Mutations in a minibinder against a DUF1699 domain-containing protein

The target is a DUF1699 domain-containing protein from Methanococcales.

Target sequence: MIEVRGKSPKEIIEKLENMDLKGEDEIYINTELSKDLIIYLLENTNINTIYLPPSKYKRTKEKLINALKEIGLTVKPLKVKVGRPSKNREIVAKYMDKKPWEISKITGLNLKTVEYHYYKIRNESRCKNQQ

Starting binder sequence: PLYPELSPEAAARLRRRDHRIGRKVFARYLREPDRLESGAEFFSLLSPEEQQVLRRIAAAYGGGLASYIFDPAEPSLLQQ

Predicted complex (target, then binder):
């Protein structure tokens, strides 16, 4: 399950445009569904299940949920636990002696995910070396 | 089962094809300007294949997509 977080459906779309979603069939989105977000998912992805926070799910029109279900896009509520650290950072941290593309190949993590953690960790290391 | 006259494998293939076409059709519907006054107008702009997909979906699932696109007085366009 891919998790995408943003301040608005527009920000979610922008993040999705920069992701490789090939082979992904389930997504968690922390915002409400907008018309443009639904269009993006229908046209550009093979997603068949959308999870929303329960509060956002309750605000989604039942007619829309039923219509999407008939074309293979199920919408469900899901409460995601807050504050859990990403294990991807810990995984990437083990291979900081390698290049991001090598880490991606070894771990199976998406290259963008690896790059995010790799450069964040490297920047922290540079700050620690400053007095 | 969605298509009871077909083998399970054939029904699954047709369902996947219908979902693929249906997703494009619904995305197109969502893009239409607010001045598009009825689902009948939208339906008339679809190809014969797209129209047939909507008819099969309505027959298989009970018309949730049709209810979203059409008002209750118009769902008959999908049944012929």
């Amino acid at each position: 399950m891919i998790e995408v977080r943003g301040k608005s459906p527009k920000e979610i779309i922008e993040k999705l445009e920069n992701m490789d979603l090939k082979g992904e069939d389930e997504i968690y989105i922390n915002t409400e569904l907008s018309k443009d977000l639904i269009i993006y998912l229908l046209e550009n992805t093979n997603i068949n299940t959308i999870y929303l926070p329960p509060s956002k799910y309750k605000r989604t029109k039942e007619k829309l949920i039923n219509a999407l279900k008939e074309i293979g896009l199920t919408v469900k509520p899901l409460k995601v636990k807050v504050g859990r650290p990403s294990k991807n950072r810990e995984i990437v941290a083990k291979y900081m002696d390698k290049k991001p593309w090598e880490i991606s190949k070894i771990t199976g993590l998406n290259l963008k995910t690896v790059e995010y953690h790799y450069y964040k960790i490297r920047n922290e290391s540079r700050c620690k070396n400053q007095q | 089962p969605l298509y009871p006259e077909l083998s399970p494998e054939a029904a699954a293939r047709l369902r996947r094809r219908d979902h693929r076409i249906g997703r494009k059709v619904f995305a197109r519907y969502l893009r239409e300007p607010d001045r598009l006054e009825s689902g009948a107008e939208f339906f008339s702009l679809l190809s014969p294949e797209e129209q047939q997909v909507l008819r099969r979906i309505a027959a298989a699932y009970g018309g949730g997509l049709a209810s979203y696109i059409f008002d209750p007085a118009e769902p008959s366009l999908l049944q012929q």

All structures here are predicted, and each binding outcome is computed from the modelled interface rather than measured.

The first variant combines H19F and I57P, and predicted binding is about the same as for the starting design. The binder's His19, in the first helix, hydrogen-bonds to the backbone of target Glu70 and rests against Ile71 and Gly72. Phenylalanine cannot make that bond but lies against Glu70 and Ile71, while proline at 57 keeps the isoleucine's contact with Glu70. The histidine's bond appears dispensable. Neither mutation is kept.

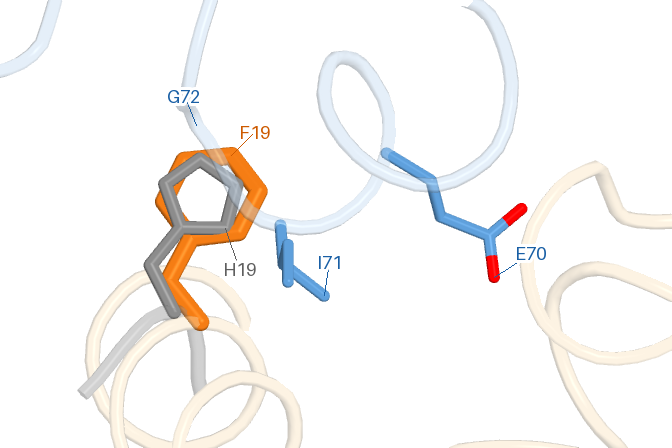
H19F beside target Glu70, Ile71 and Gly72, with the old side chain in gray, the new one in orange and the target's residues in blue. Dashes in these pictures mark polar contacts in a single prediction; a bond that most other predictions lack is treated as absent in the text.

With R23W, Y61H and G64K, the design is expected to be a much weaker binder. In the parent, Arg23 hydrogen-bonds to the backbone of target Leu41, Leu42, Thr45 and Ile47, around the end of a helix, where exposed carbonyls suit a positive side chain. Binder Tyr61 and Gly64 both engage target Glu70. A bulky tryptophan may not fit the arginine's site, but the variant yields no reliable model of the complex, so the cause stays open.

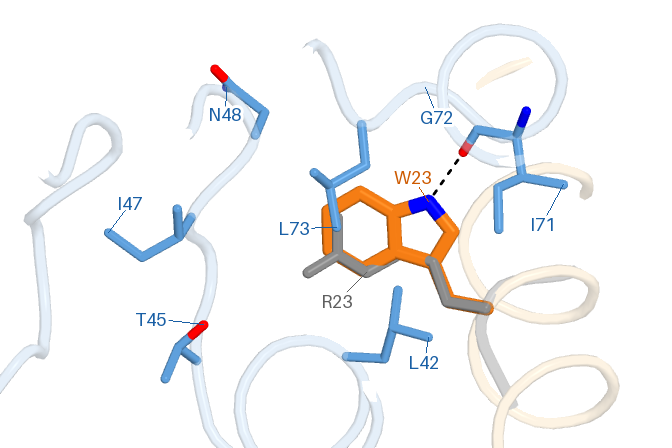
R23W with nearby target residues, including Leu42, Thr45, Ile47 and Ile71.

The combination of R31H, Y61R and L65K also underperforms badly in silico. Binder His31 still touches target Ile39 but loses the arginine's salt bridge to Glu43. Arg61 gains a salt bridge to target Glu70, yet Lys65 gives up the leucine's hold on Ala67 and Glu70, and the backbone bonds from binder Gly63 and Gly64 to Glu70 disappear. The new charge pair seems a poor exchange for these losses.

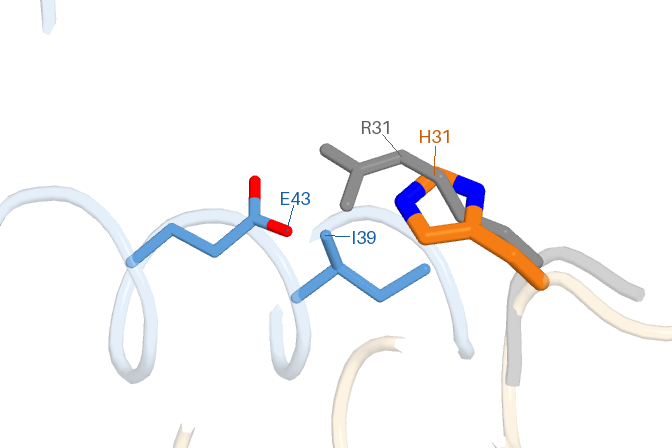
R31H next to target Ile39 and Glu43.

Pairing L65M with Y68H, both in the binder's fourth helix, weakens predicted binding. Met65 keeps the backbone bond to target Glu70 and the contact with Ala67, and reaches Ile71. Binder Tyr68 lies across target Lys63, Leu64 and Ala67, whereas histidine touches only Lys63. The smaller, more polar ring may cover this patch less well, although the methionine could contribute too.

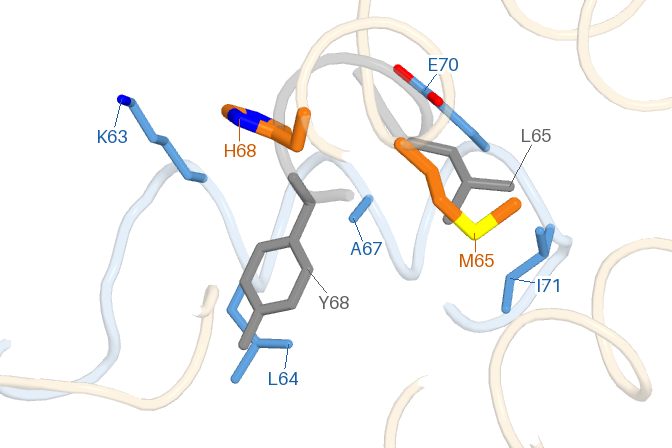
L65M and Y68H with target Lys63, Leu64, Ala67, Glu70 and Ile71.

Next come L30I and R31I, and predicted binding is far weaker. The parent's Leu30 nestles against target Lys35, Ile38 and Ile39, and Arg31 pairs with Glu43. Isoleucine cannot form that salt bridge, and its branch near the backbone may fit poorly in this stretch of helix. The variant cannot be placed on the target with any certainty, so both explanations are tentative.

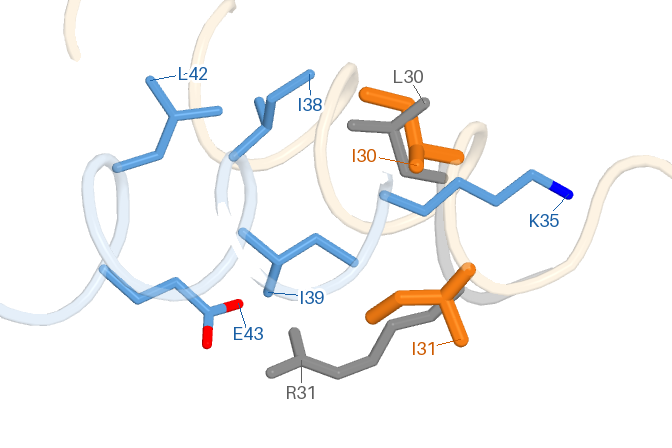
L30I and R31I with target Lys35, Ile38, Ile39, Leu42 and Glu43.

Y61A alone leaves predicted binding essentially unchanged. Alanine in this binder loop still touches target Glu70, as the tyrosine does, so the aromatic ring apparently adds little. The starting design remains the parent.

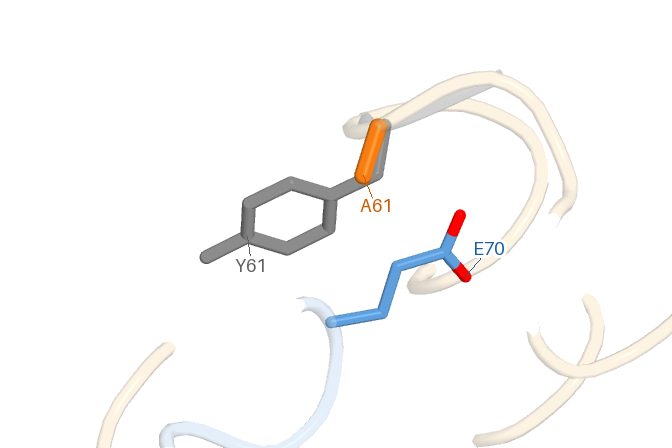
Y61A beside target Glu70.

The variant carrying H19Q and P33Q is expected to be a stronger binder, and it becomes the parent. Gln19 retains only the contact with target Ile71. Binder Pro33 has no consistent contact, and its replacement merely grazes target Lys35, but the neighbouring Asp34 now forms a salt bridge with that lysine. Removing the proline may let the end of the first helix settle into a better position, though the two mutations' effects cannot be separated.

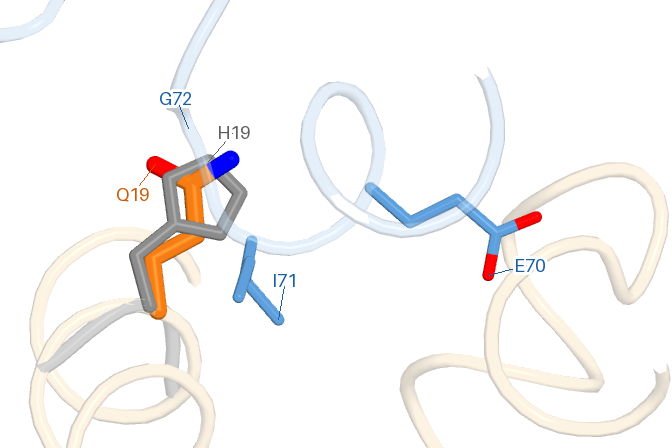
H19Q near target Glu70, Ile71 and Gly72.

Against this parent, L30Q, Y61A and G63K give much weaker predicted binding. Gln30 stays against target Lys35 and Ile39 but loses Ile38, bringing a polar amide to a largely hydrophobic site. The lysine at binder position 63 only brushes target Glu70, where glycine made a backbone bond. Binder Gly62 also loses its bond to Glu70, and Leu65 its side-chain packing. Since Y61A alone was neutral, suspicion falls on the other two mutations.

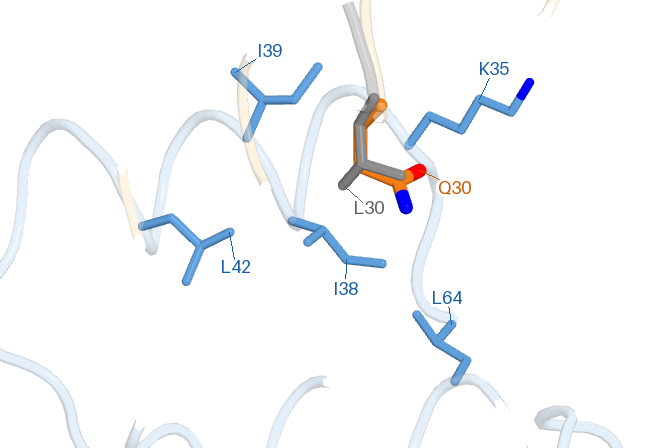
L30Q among target Lys35, Ile38, Ile39, Leu42 and Leu64.

Together, P4A, R16A and S76P outperform the parent in silico and are carried forward. These positions lie in an early loop, the first helix and the last helix of the binder, and none holds a steady contact with the target before or after. The contacts do not explain the gain; an effect on the binder's own fold is one possibility.

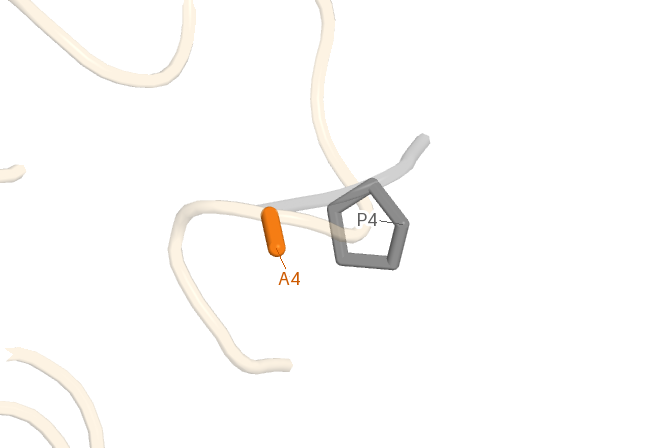
P4A, with no target residue close enough to be drawn.

Adding P75M makes predicted binding stronger again, and this variant becomes the parent. Neither proline nor methionine at this position in the last helix makes a lasting contact with the target. Elsewhere, binder Phe26 gains a contact with target Ala67, so the benefit may come indirectly, through a small shift in how the binder sits.

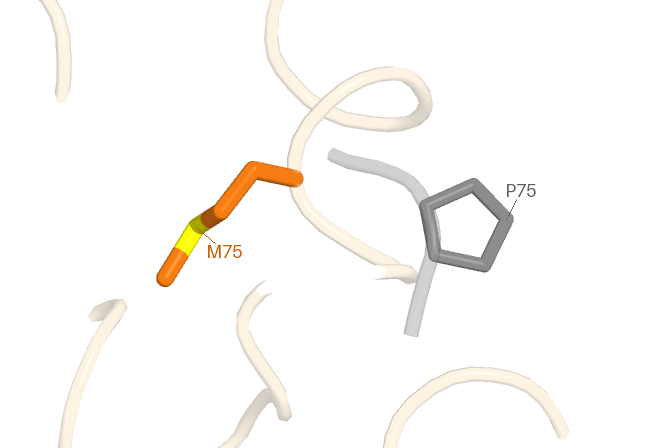
P75M, with the old binder laid onto the new pose and no target residue close enough to be drawn.

F26W with L30I is expected to make a far weaker binder. The parent's Phe26 sits among target Leu42, Leu64, Ala67, Leu68 and Ile71, a hydrophobic patch spanning two helices. Tryptophan reaches Ile38 and loses Ala67, while binder Ile30 loses both Ile38 and the backbone bond to Lys35. Binder Arg23 also leaves the backbone of target Leu41, Leu42 and Thr45 for that of Ile71 and Gly72. The altered side-chain shapes plausibly push the first helix out of its preferred seating.

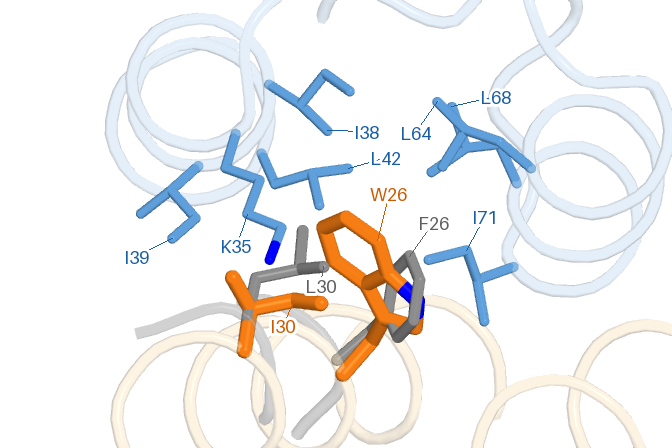
F26W and L30I with target Lys35, Ile38, Ile39, Leu42, Leu64, Leu68 and Ile71.

Q33G and E37G make little difference to predicted binding and are not kept. Gly33 loses the glutamine's glancing contact with target Lys35, and binder position 37, in a loop, has no regular contact either way. This suggests that the glutamine side chain itself contributes little.

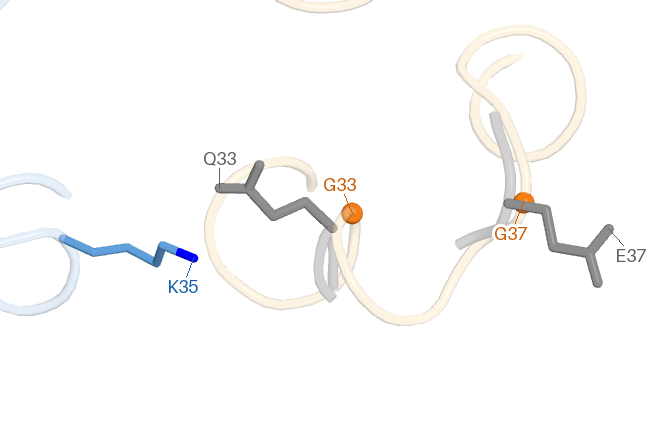
Q33G and E37G with target Lys35.

A variant with F26Y, I57K and L65A underperforms the parent by a wide margin in silico. Tyr26 keeps target Leu42, Leu68 and Ile71 but loses Leu64 and Ala67, perhaps because its hydroxyl is unwelcome on that nonpolar surface. Binder Lys57 hardly reaches target Glu70 despite their opposite charges, and Ala65 loses the leucine's contacts. The bonds from binder Gly62 and Gly63 to Glu70 go as well. Both halves of the interface suffer, so no single mutation can be blamed.

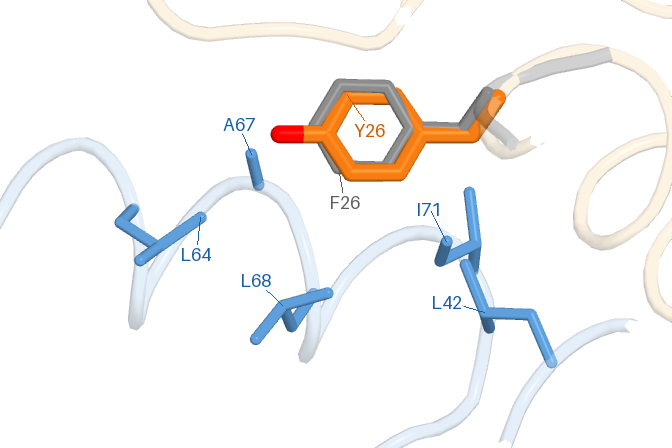
F26Y among target Leu42, Leu64, Ala67, Leu68 and Ile71.

With D34E and G64L, predicted binding is on a par with the parent, which stays in place. Binder Glu34 preserves the salt bridge to target Lys35. The leucine at binder position 64 keeps the backbone bond to target Glu70 and adds packing against Asn66 and Glu70, though Phe26 and Ile57 lose some contacts. There seems to be room for a side chain here as long as the backbone bond survives.

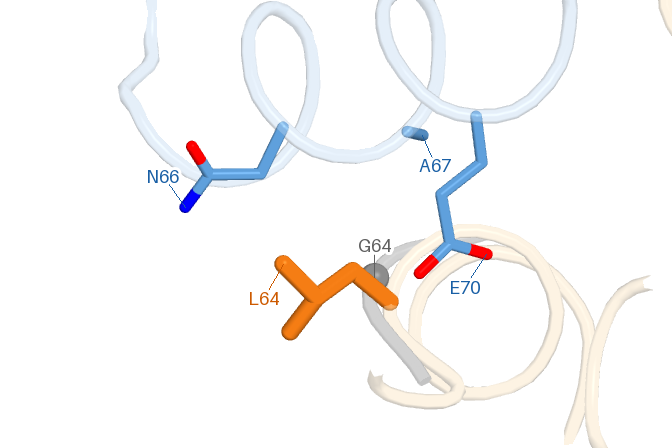
G64L beside target Asn66, Ala67 and Glu70.

R23M on its own performs about as well as the parent in silico and is not adopted. Methionine loses all the arginine's hydrogen bonds, but still lies against target Leu42 and Ile71 and adds Gly72. Binder Lys24 meanwhile picks up a bond to the backbone of target Glu43. A long, flexible, nonpolar side chain can apparently stand in for the arginine, perhaps helped by that new bond.

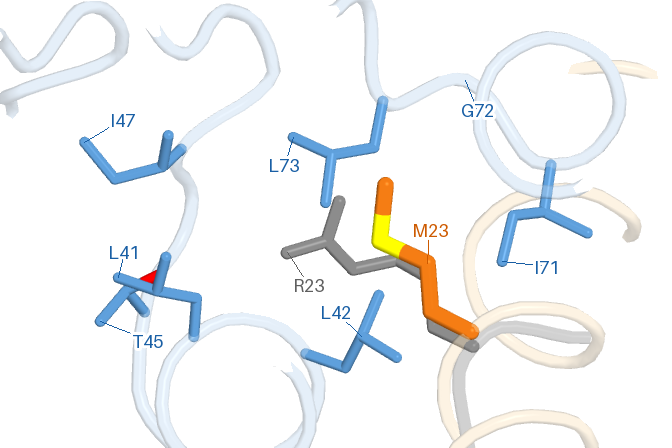
R23M with target Leu41, Leu42, Thr45, Ile47, Ile71, Gly72 and Leu73.

Predicted binding is weaker with G22L, D34N and G64A. Binder Leu22 rests on target Ile71, which glycine only skims, but Arg23 loses its own contact there. Neutral Asn34 drops the salt bridge to target Lys35. Binder Ala64 touches target Asn66 and keeps its backbone bond to Glu70, although Gly62's bond is lost. Since leucine was tolerated at 64, the missing charge or crowding at 22 are the likelier causes.

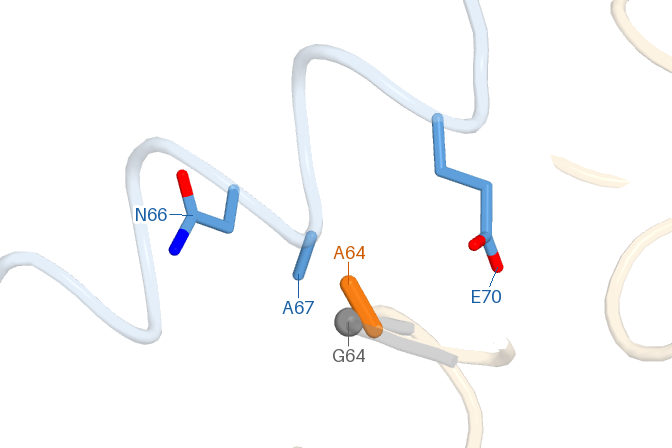
G64A beside target Asn66, Ala67 and Glu70.

G62E has no clear effect on predicted binding and is left out. This binder loop position bonds to target Glu70 through its backbone, and glutamate does the same, with no apparent penalty for the like charge. Binder Phe26 loses target Ala67, suggesting that this contact alone is not decisive.

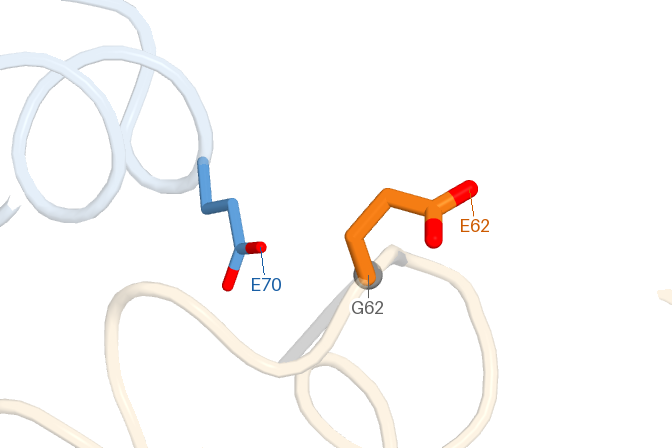
G62E near target Glu70.

Combining R23M, G63Y and L65M yields what is expected to be a weaker binder. Met23 makes the same contacts as it did alone, when it was neutral. Binder Tyr63 loses the glycine's backbone bond to target Glu70, Gly62 loses its bond too, and Met65 again shifts its packing from Glu70 to Ile71. A disturbed loop is a likely cause, but L65M has appeared in a weaker variant before and may share responsibility.

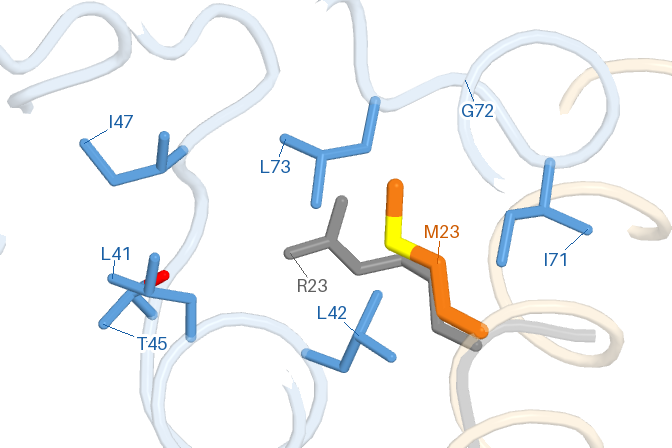
R23M amid target residues including Leu41, Leu42, Thr45, Ile47 and Ile71.

The best design overall is the parent established with P75M, carrying P4A, R16A, H19Q, P33Q, P75M and S76P. Its predicted binding is much stronger than that of the starting design, and its interface is modelled with confidence.

Final binder sequence: PLYAELSPEAAARLRARDQRIGRKVFARYLREQDRLESGAEFFSLLSPEEQQVLRRIAAAYGGGLASYIFDPAEMPLLQQ

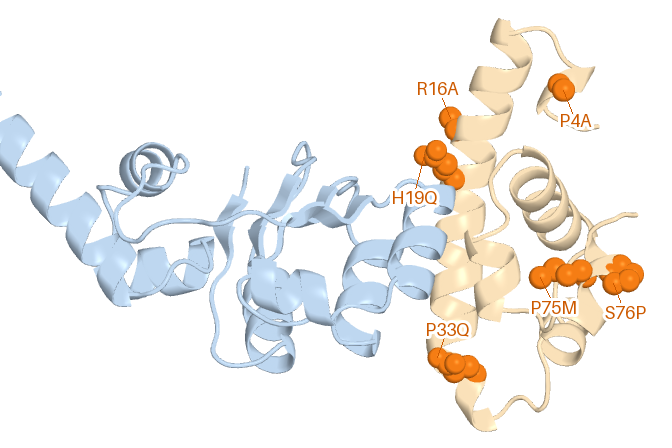
The whole final complex, with the target in pale blue, the binder in pale orange and the side chains that differ from the start as orange spheres.

For this target, the predictions favor a binder helix that presents Phe26 and Leu30 to the hydrophobic surface formed by target Ile38, Ile39, Leu42, Leu64, Leu68 and Ile71. Larger, more polar or differently branched replacements at these positions appear only in much weaker variants, always alongside other mutations. At the edges, the models favor Arg31 opposite target Glu43, an acidic residue at 34 opposite target Lys35, and a long side chain, arginine or methionine, at 23.

The other anchor is target Glu70, held by backbone hydrogen bonds from binder positions 62 to 65. Here the predictions favor keeping Gly63 and Leu65, with Tyr68 covering target Lys63, Leu64 and Ala67, while binder positions 61, 62 and 64 accept other side chains. They argue against losing the flanking salt bridges or adding positive charge near Glu70 at the expense of those backbone bonds. The predicted gains come with all these core residues intact, from changes at the rim of the interface or away from it.